# Designing a minibinder for a Bdellovibrionota rhodanese domain-containing protein

Target sequence: MEIVPSKVAGWIEQNKEFNFLDVRRDDEREKSTLGGFHIPLHELEARYQELPRDKKPLIIYCHHGVRSLYATQFLKYHGYDALSLAGGIDLWSQEIDPSIPRY

Starting minibinder: MTEEEREQVELAAMLMVALLENAENDEELEAHIEFMARQGAGPLVAKLLDNMSDEELEALIEKARKRLKAMGLTFSEYMAKRKKEAQ

Folding the sequences together gives this model.
Amino acid sequence: MEIVPSKVAGWIEQNKEFNFLDVRRDDEREKSTLGGFHIPLHELEARYQELPRDKKPLIIYCHHGVRSLYATQFLKYHGYDALSLAGGIDLWSQEIDPSIPRY
Amino acid sequence: MTEEEREQVELAAMLMVALLENAENDEELEAHIEFMARQGAGPLVAKLLDNMSDEELEALIEKARKRLKAMGLTFSEYMAKRKKEAQ
């Protein structure tokens, strides 16, 4: 269900293809980002079909990894290869890229 | 938040704990995910979680973890017991 930041960073270094999905609110997206698709958690059921059906891993993140875990179970039910980013963007800022603001 | 809403959020939290800890058979966990989705509570739970602070979300998960441990049940066992009591 989860993937740690160091593994995803390794995928980036290896040029492995995957998609990010940010399930944070709009105001949080404005504060910091890892990029990728953005669908706030409360909109996910109505909008998940906007996500590509390209069979790539879908790495779902939020601030600390709780909301994204809920989103991951929902998206797995709908056939996505979904994993939740452990510790969210906050842990990523701490372990991978200190230039990403913490809030 | 109503008592019914609180119960739905707490059930979702208990499922999330079970998923994190890999304590159960993968097929049983997928069945519970399907069951939760079919309850029609999914949009409500998503809205409630999205409105919680990070501190509230962390407390929710920790409370769910403690509840599962105190009962001595897996999530699957708890859901089966809950289903029988509703009959």
């Amino acid at each position: 269900m989860e993937i740690v930041p160091s593994k995803v960073a390794g995928w980036i270094e290896q040029n492995k293809e995957f998609n990010f999905l940010d399930v944070r609110r709009d105001d949080e997206r404005e504060k910091s980002t890892l990029g990728g698709f953005h669908i706030p958690l409360h909109e996910l059921e109505a909008r998940y079909q906007e996500l590509p059906r390209d069979k790539k891993p879908l790495i779902i993140y939020c601030h600390h990894g709780v909301r994204s875990l809920y989103a991951t179970q929902f998206l797995k039910y709908h056939g996505y290869d979904a994993l939740s980013l452990a510790g969210g963007i906050d842990l990523w800022s701490q372990e991978i890229d200190p230039s990403i603001p913490r809030y | 938040m109503t008592e019914e809403e609180r119960e739905q959020v707490e059930l979702a939290a208990m499922l999330m704990v079970a998923l994190l800890e890999n304590a159960e058979n993968d097929e049983e966990l997928e069945a519970h995910i399907e069951f939760m989705a079919r309850q029609g509570a999914g949009p409500l739970v998503a809205k409630l979680l999205d409105n919680m602070s990070d501190e509230e979300l962390e407390a929710l998960i920790e409370k769910a973890r403690k509840r599962l441990k105190a009962m001595g049940l897996t999530f699957s066992e708890y859901m089966a017991k809950r289903k029988k009591e509703a009959q």

All structures and binding effects described here were computed, and none were measured.

## Trial 1: Asp50 to Val and Glu58 to Pro

The predicted effect was strongly negative relative to the template, the best design so far, which here was the starting sequence. Asp50, in binder helix 3, had hydrogen-bonded with target Arg25 and His42 and formed a salt bridge with Arg67. Glu58, in helix 4, only grazed target His64. The variant could not be placed reliably on the target. Valine lacks a polar side chain and proline disrupts helices, so either could have been responsible.

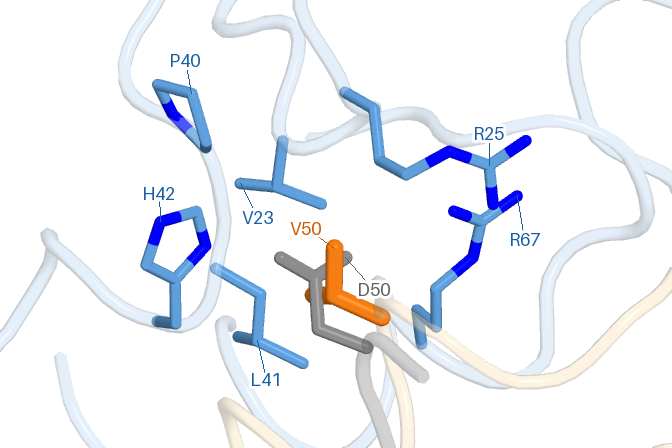
Asp50 to Val near target Arg25, His42 and Arg67, with the old side chain gray, the new one orange and target residues blue. Throughout, dashed lines are the polar contacts of just the one model drawn; some don't hold up in repeat predictions, and the text doesn't count them.

## Trial 2: Met16 to Arg and Arg38 to Trp

This pair had a large negative predicted effect. Met16, in helix 1, had rested against target Leu69 and Tyr70, while Arg38, in helix 2, had no stable partner on the target. No trustworthy binding arrangement emerged. Forcing a charge onto a hydrophobic patch is a plausible cause, although the tryptophan may have contributed.

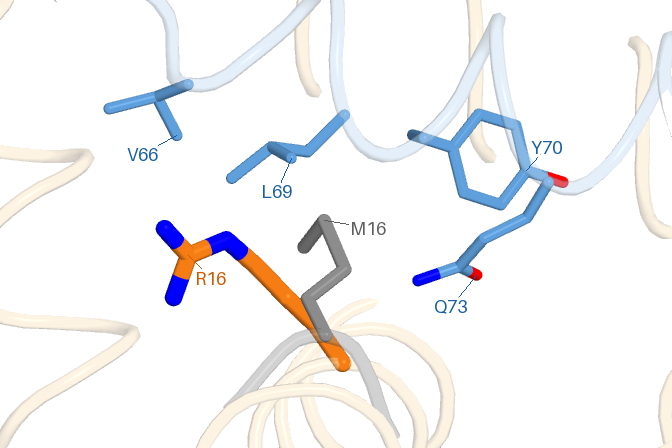
Met16 to Arg beside target Val66, Leu69, Tyr70 and Gln73.

## Trial 3: Leu57 to Met

On its own, this substitution was predicted to have a strongly negative effect. Both side chains lay against target Val66 and Arg67 from helix 4, so the contacts do not explain the loss. Leucine's branched shape may fit better than the more flexible methionine.

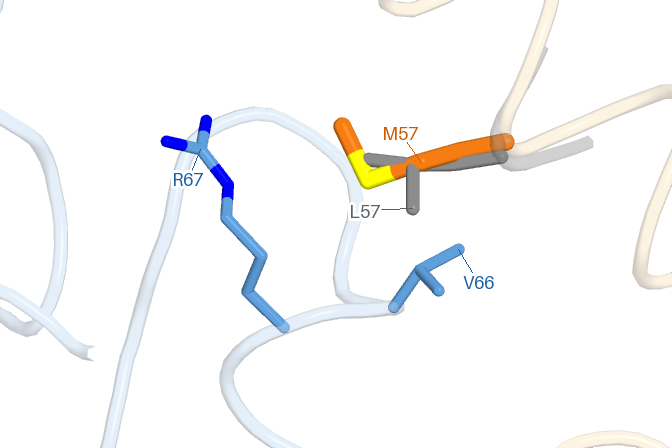
Leu57 to Met beside target Val66 and Arg67.

## Trial 4: Leu20 to Arg

The predicted effect was positive, and the variant became the template. Leu20, in helix 1, had touched target Glu2 and Leu69. Arginine kept those contacts, added a salt bridge with Glu2 and hydrogen-bonded to the backbone of target Gly65, although binder Asp50 lost its packing against target Arg25. Arginine's hydrocarbon stem and charged tip probably suited a spot with both hydrophobic and acidic neighbors.

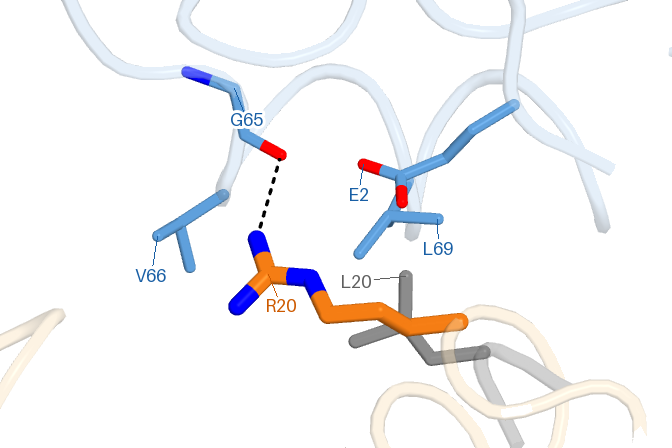
Leu20 to Arg among target Glu2, Gly65, Val66 and Leu69.

## Trial 5: Arg20 to Ser and Val45 to Ser

Together, the serines produced a large negative predicted effect. Ser20 hydrogen-bonded to target Glu2 but gave up the salt bridge and the contacts with Gly65 and Leu69. In helix 3, Ser45 still touched target Tyr70, as valine had, and binder Ala46 joined it. Both substitutions removed nonpolar surface, which may have outweighed the new contacts.

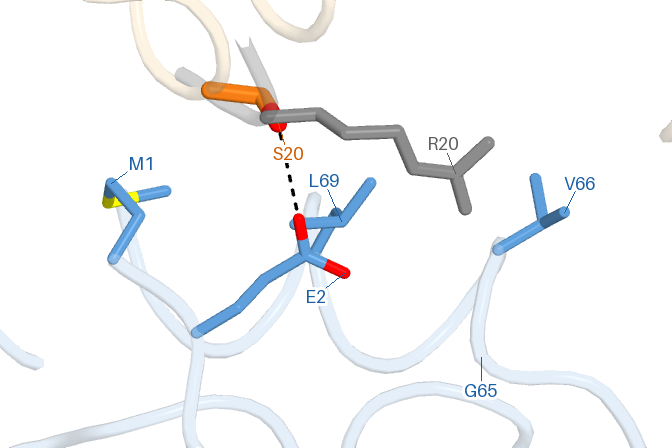
Arg20 to Ser near target Glu2, Gly65 and Leu69.

## Trial 6: Leu49 to Met and Leu57 to Ile

The prediction was strongly negative. Leu49, in helix 3, had spanned target Leu41 and Tyr70, and Leu57 had covered Val66 and Arg67. The variant's position on the target was too uncertain to assign contacts. Both replacements were still hydrophobic, suggesting that shape mattered at one or both sites.

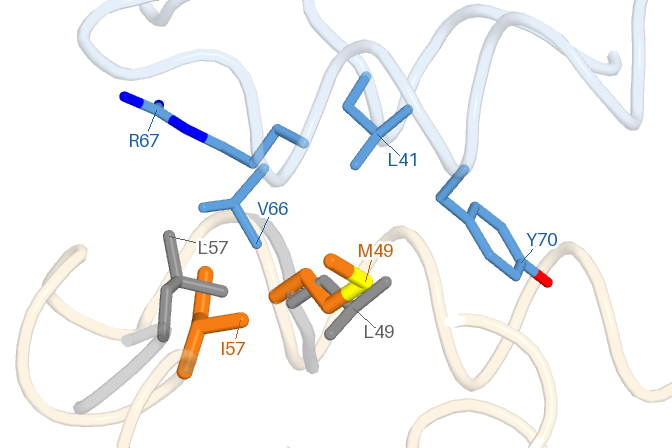
Leu49 to Met and Leu57 to Ile, with target Leu41, Val66, Arg67 and Tyr70.

## Trial 7: Met16 to Phe

Phenylalanine had a large negative predicted effect. It contacted target Leu69 and Tyr70 just as methionine had, but interactions elsewhere disappeared: binder Ala12 left target Tyr70, binder Arg20 lost its hydrogen bond to target Gly65, and binder Asp54 lost its salt bridge with target Arg67. The rigid ring may have been too bulky, nudging its neighbors out of place.

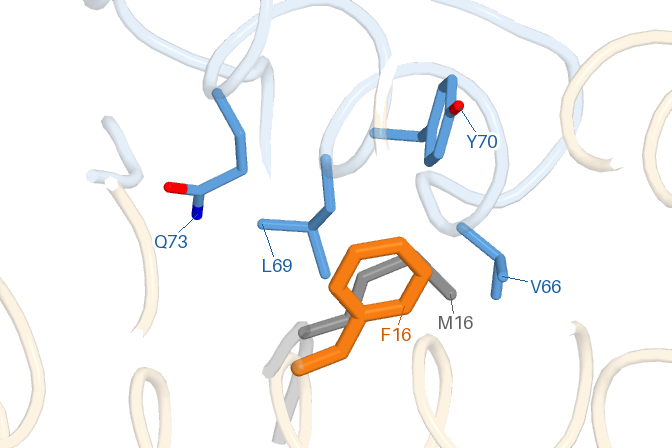
Met16 to Phe beside target Val66, Leu69 and Tyr70.

## Trial 8: Arg20 to Lys and Asp50 to Thr

The predicted effect was roughly neutral, and the template was retained. Lys20 preserved the salt bridge with target Glu2 and the contact with Leu69, but not the bond to Gly65. Thr50 kept the backbone-mediated hydrogen bonds with target Arg25 and His42, while losing the Arg67 salt bridge, the Leu41 contact and the bond to the His42 side chain. Those interactions therefore seemed dispensable, at least in this combination.

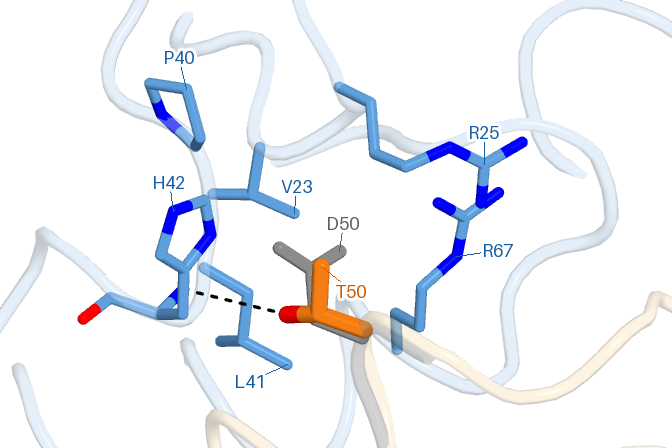
Asp50 to Thr near target Arg25, Leu41, His42 and Arg67.

## Trial 9: Pro43 to Asp and Leu57 to Ile

A strongly negative effect was predicted for this pair. Pro43, in helix 3, had leaned on target Glu45. Aspartate added a backbone hydrogen bond there but brought two negative charges close together. Ile57 kept leucine's partners, target Val66 and Arg67, and binder Lys47 gained contact with target His42. Charge repulsion, a poorer fit at position 57, or both could account for the result.

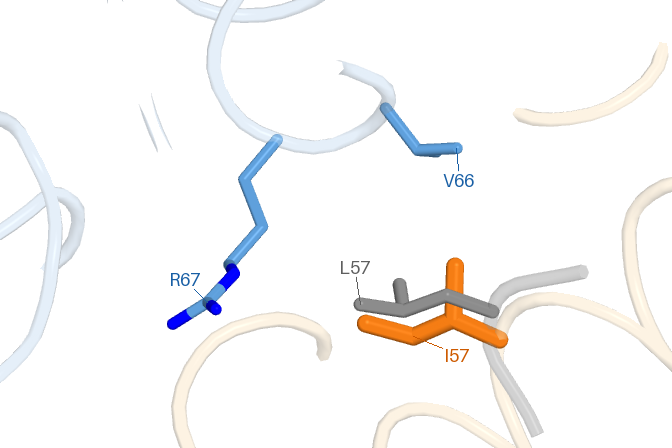
Leu57 to Ile beside target Val66 and Arg67.

## Trial 10: Leu19 to Met and Ile33 to Phe

These substitutions had a positive predicted effect, and both entered the template. In helix 1, Leu19 had touched target Met1 and Gln73, and methionine also reached Leu69 and Thr72. In helix 2, Ile33 had touched target Gln73 and Tyr77, and phenylalanine added the aromatic Tyr70 and Phe74. Binder Asp26 also met target Met1, and binder Glu30 formed a salt bridge with target Lys76. Fuller coverage of this target helix probably helped, though neither substitution was tested alone.

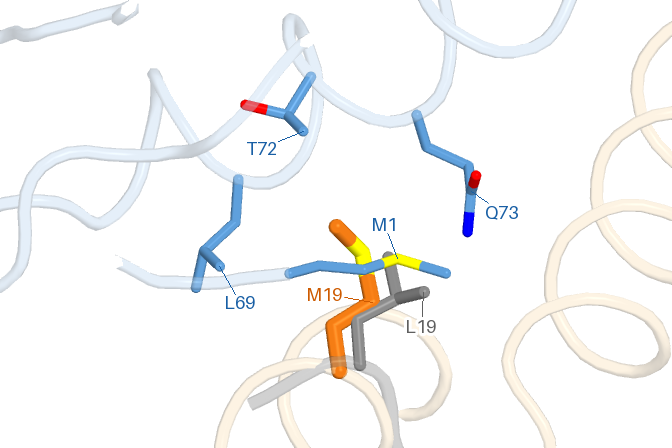
Leu19 to Met among target Met1, Leu69, Thr72 and Gln73.

## Trial 11: Pro43 to Leu

Here the prediction was essentially unchanged, so proline stayed. Where proline had sat against target Glu45, leucine only brushed Glu45 and His42. The proline's contact apparently contributed little.

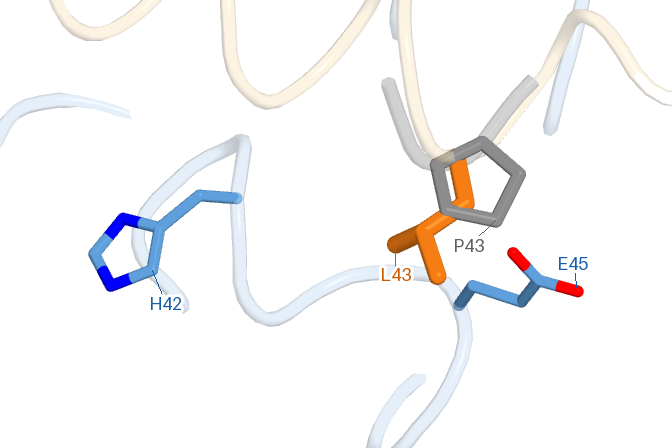
Pro43 to Leu near target His42 and Glu45.

## Trial 12: Asp54 to Leu

The predicted effect was large and negative. Asp54, in helix 4, had hydrogen-bonded to target His63 and touched His64. Leucine, which cannot form side-chain hydrogen bonds, kept only a packing contact with His63. Binder Glu58 gained a bond to target His64, but binder Met19 and Arg20 lost packing against target Thr72 and Glu2, respectively. These histidines appeared to favor a polar partner.

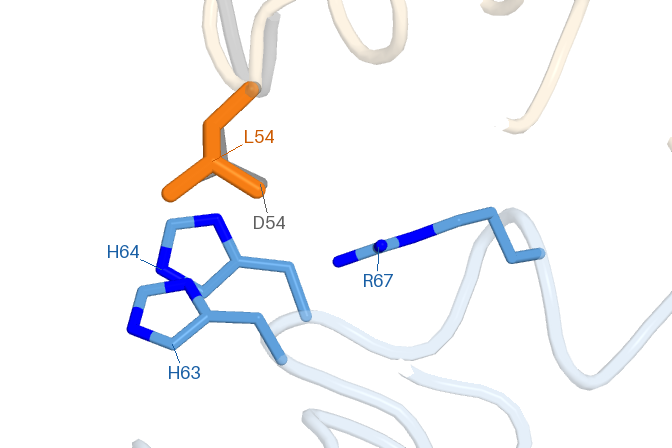
Asp54 to Leu near target His63, His64 and Arg67.

## Trial 13: Leu15 to Phe and Glu30 to Ala

This combination gave a negative predicted effect. In helix 1, Phe15 settled against target Gln73, which leucine had only skimmed. In helix 2, Ala30 lost glutamate's packing and salt bridge with target Lys76, and binder Arg20 no longer packed against target Glu2. Losing the charge pair may have cost more than the ring gained, though the two effects could not be separated.

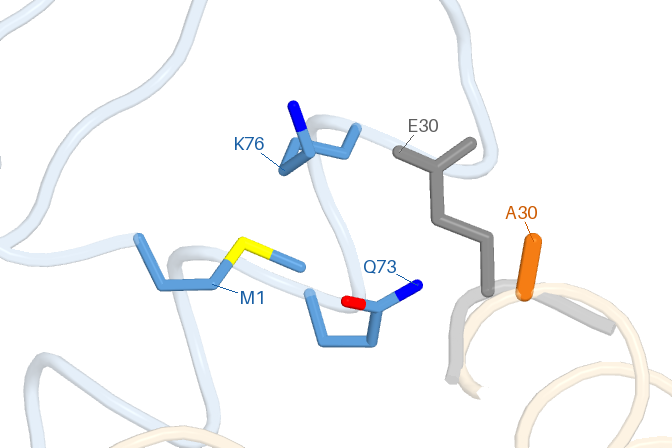
Glu30 to Ala near target Met1, Gln73 and Lys76.

## Trial 14: Arg20 to Pro and Leu57 to Met

The two had a strongly negative predicted effect. Pro20 retained none of arginine's contacts with target Glu2, Gly65 and Leu69, and may have distorted helix 1. Binder Ala12 lost target Tyr70 and binder Met19 lost target Leu69 and Thr72, while new contacts formed at binder positions 16, 33 and 36. Met57 still touched target Val66 and Arg67, but it had already been unfavorable alone, so proline need not explain the whole loss.

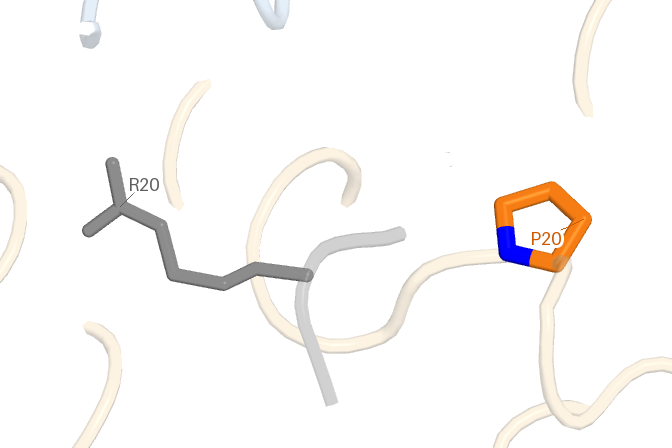
Arg20 to Pro, with the old binder overlaid on the new pose and no target residue near enough to draw.

## Trial 15: Met16 to Ile and His32 to Gly

The effect was predicted to be positive, and both substitutions were carried forward. Ile16 touched the same target residues as Met16 in the template: Val66, Leu69 and Tyr70. Position 32, in helix 2, made no lasting target contact before or after.

Binder Leu15 gained packing against target Tyr70 and Gln73, and binder Asp26 traded target Met1 for a salt bridge with Lys76. Binder Arg20 and Glu30 lost packing against target Glu2 and Lys76, respectively. Compact isoleucine may have let helix 1 sit more snugly, but an indirect contribution from glycine remained possible.

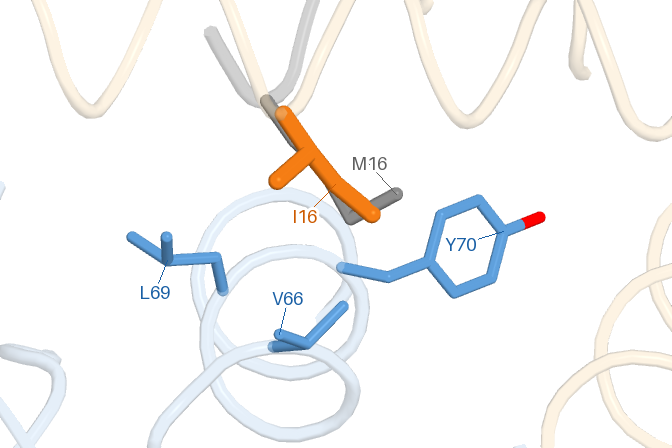
Met16 to Ile beside target Val66, Leu69 and Tyr70.

## Trial 16: Arg20 to Leu and Ala37 to Trp

For this pair, the predicted effect was strongly negative. In this template, Arg20's only steady contact was target Leu69, which leucine preserved. Ala37, in helix 2, had no steady contact, whereas tryptophan reached target Glu45 and Phe74. The contacts alone do not explain the loss. The large ring may have crowded the interface, and leucine had already fared worse than arginine at position 20.

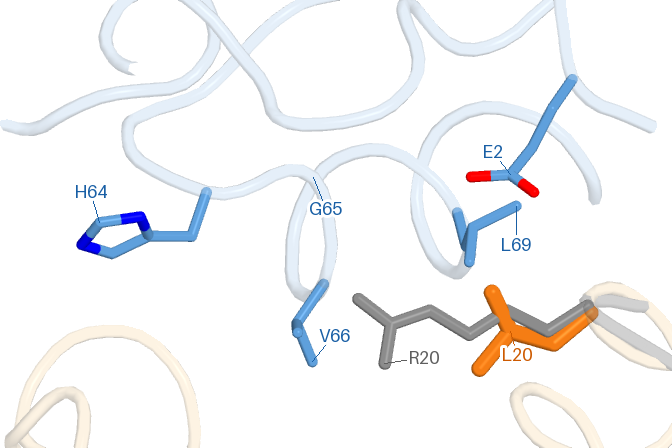
Arg20 to Leu near target Glu2, Gly65 and Leu69.

## The final design

The best design came from trial 15: MTEEEREQVELAAMLIVAMRENAENDEELEAGFEFMARQGAGPLVAKLLDNMSDEELEALIEKARKRLKAMGLTFSEYMAKRKKEAQ

It carried Met16 to Ile, Leu19 to Met, Leu20 to Arg, His32 to Gly and Ile33 to Phe. Its interface was confidently modelled, and its predicted binding was far better than that of the starting design.

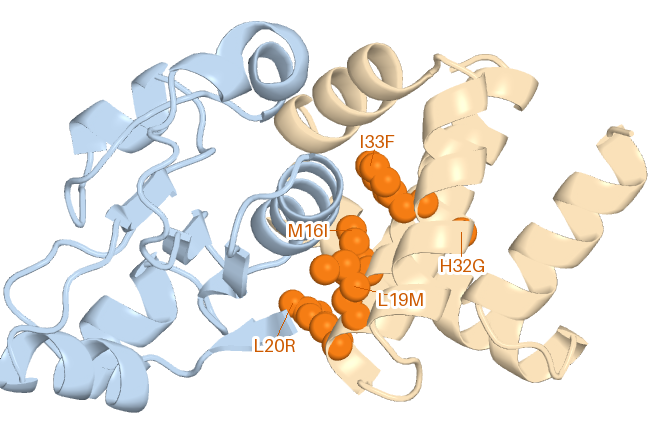
The final complex, with the target pale blue, the binder pale orange and the side chains that differ from the start shown as orange spheres.

## What this target wants from a binder

The predictions favor well-fitted hydrophobic coverage of the target helix running from Val66 to Tyr77. Binder position 16 did best with an aliphatic side chain, and the flexible Met19 and aromatic Phe33 together extended the coverage. Binder Ala12, Leu15, Val45 and Leu49 also surrounded target Tyr70, while Leu57 and Ile61 covered target Val66. Leucine fared best at position 57, where every variant with methionine or isoleucine did far worse.

Around that core, the predictions favor polar partners. Binder position 20 suited a long, positively charged side chain, although its salt bridge with target Glu2 did not persist in the final model. Position 54 favored aspartate facing target His63 and His64. Position 50, beside target Arg25 and His42, accepted aspartate or, alongside Lys20, threonine. An acidic residue at position 26 or 30 could pair with target Lys76.

The clearest things to avoid, according to the predictions, are phenylalanine at binder position 16, leucine at 54 and methionine at 57. Paired substitutions also caution, less conclusively, against a charge at 16, an acid at 43, a large ring at 37, serine at 20 or 45, and proline within the contacting helices at 20 or 58.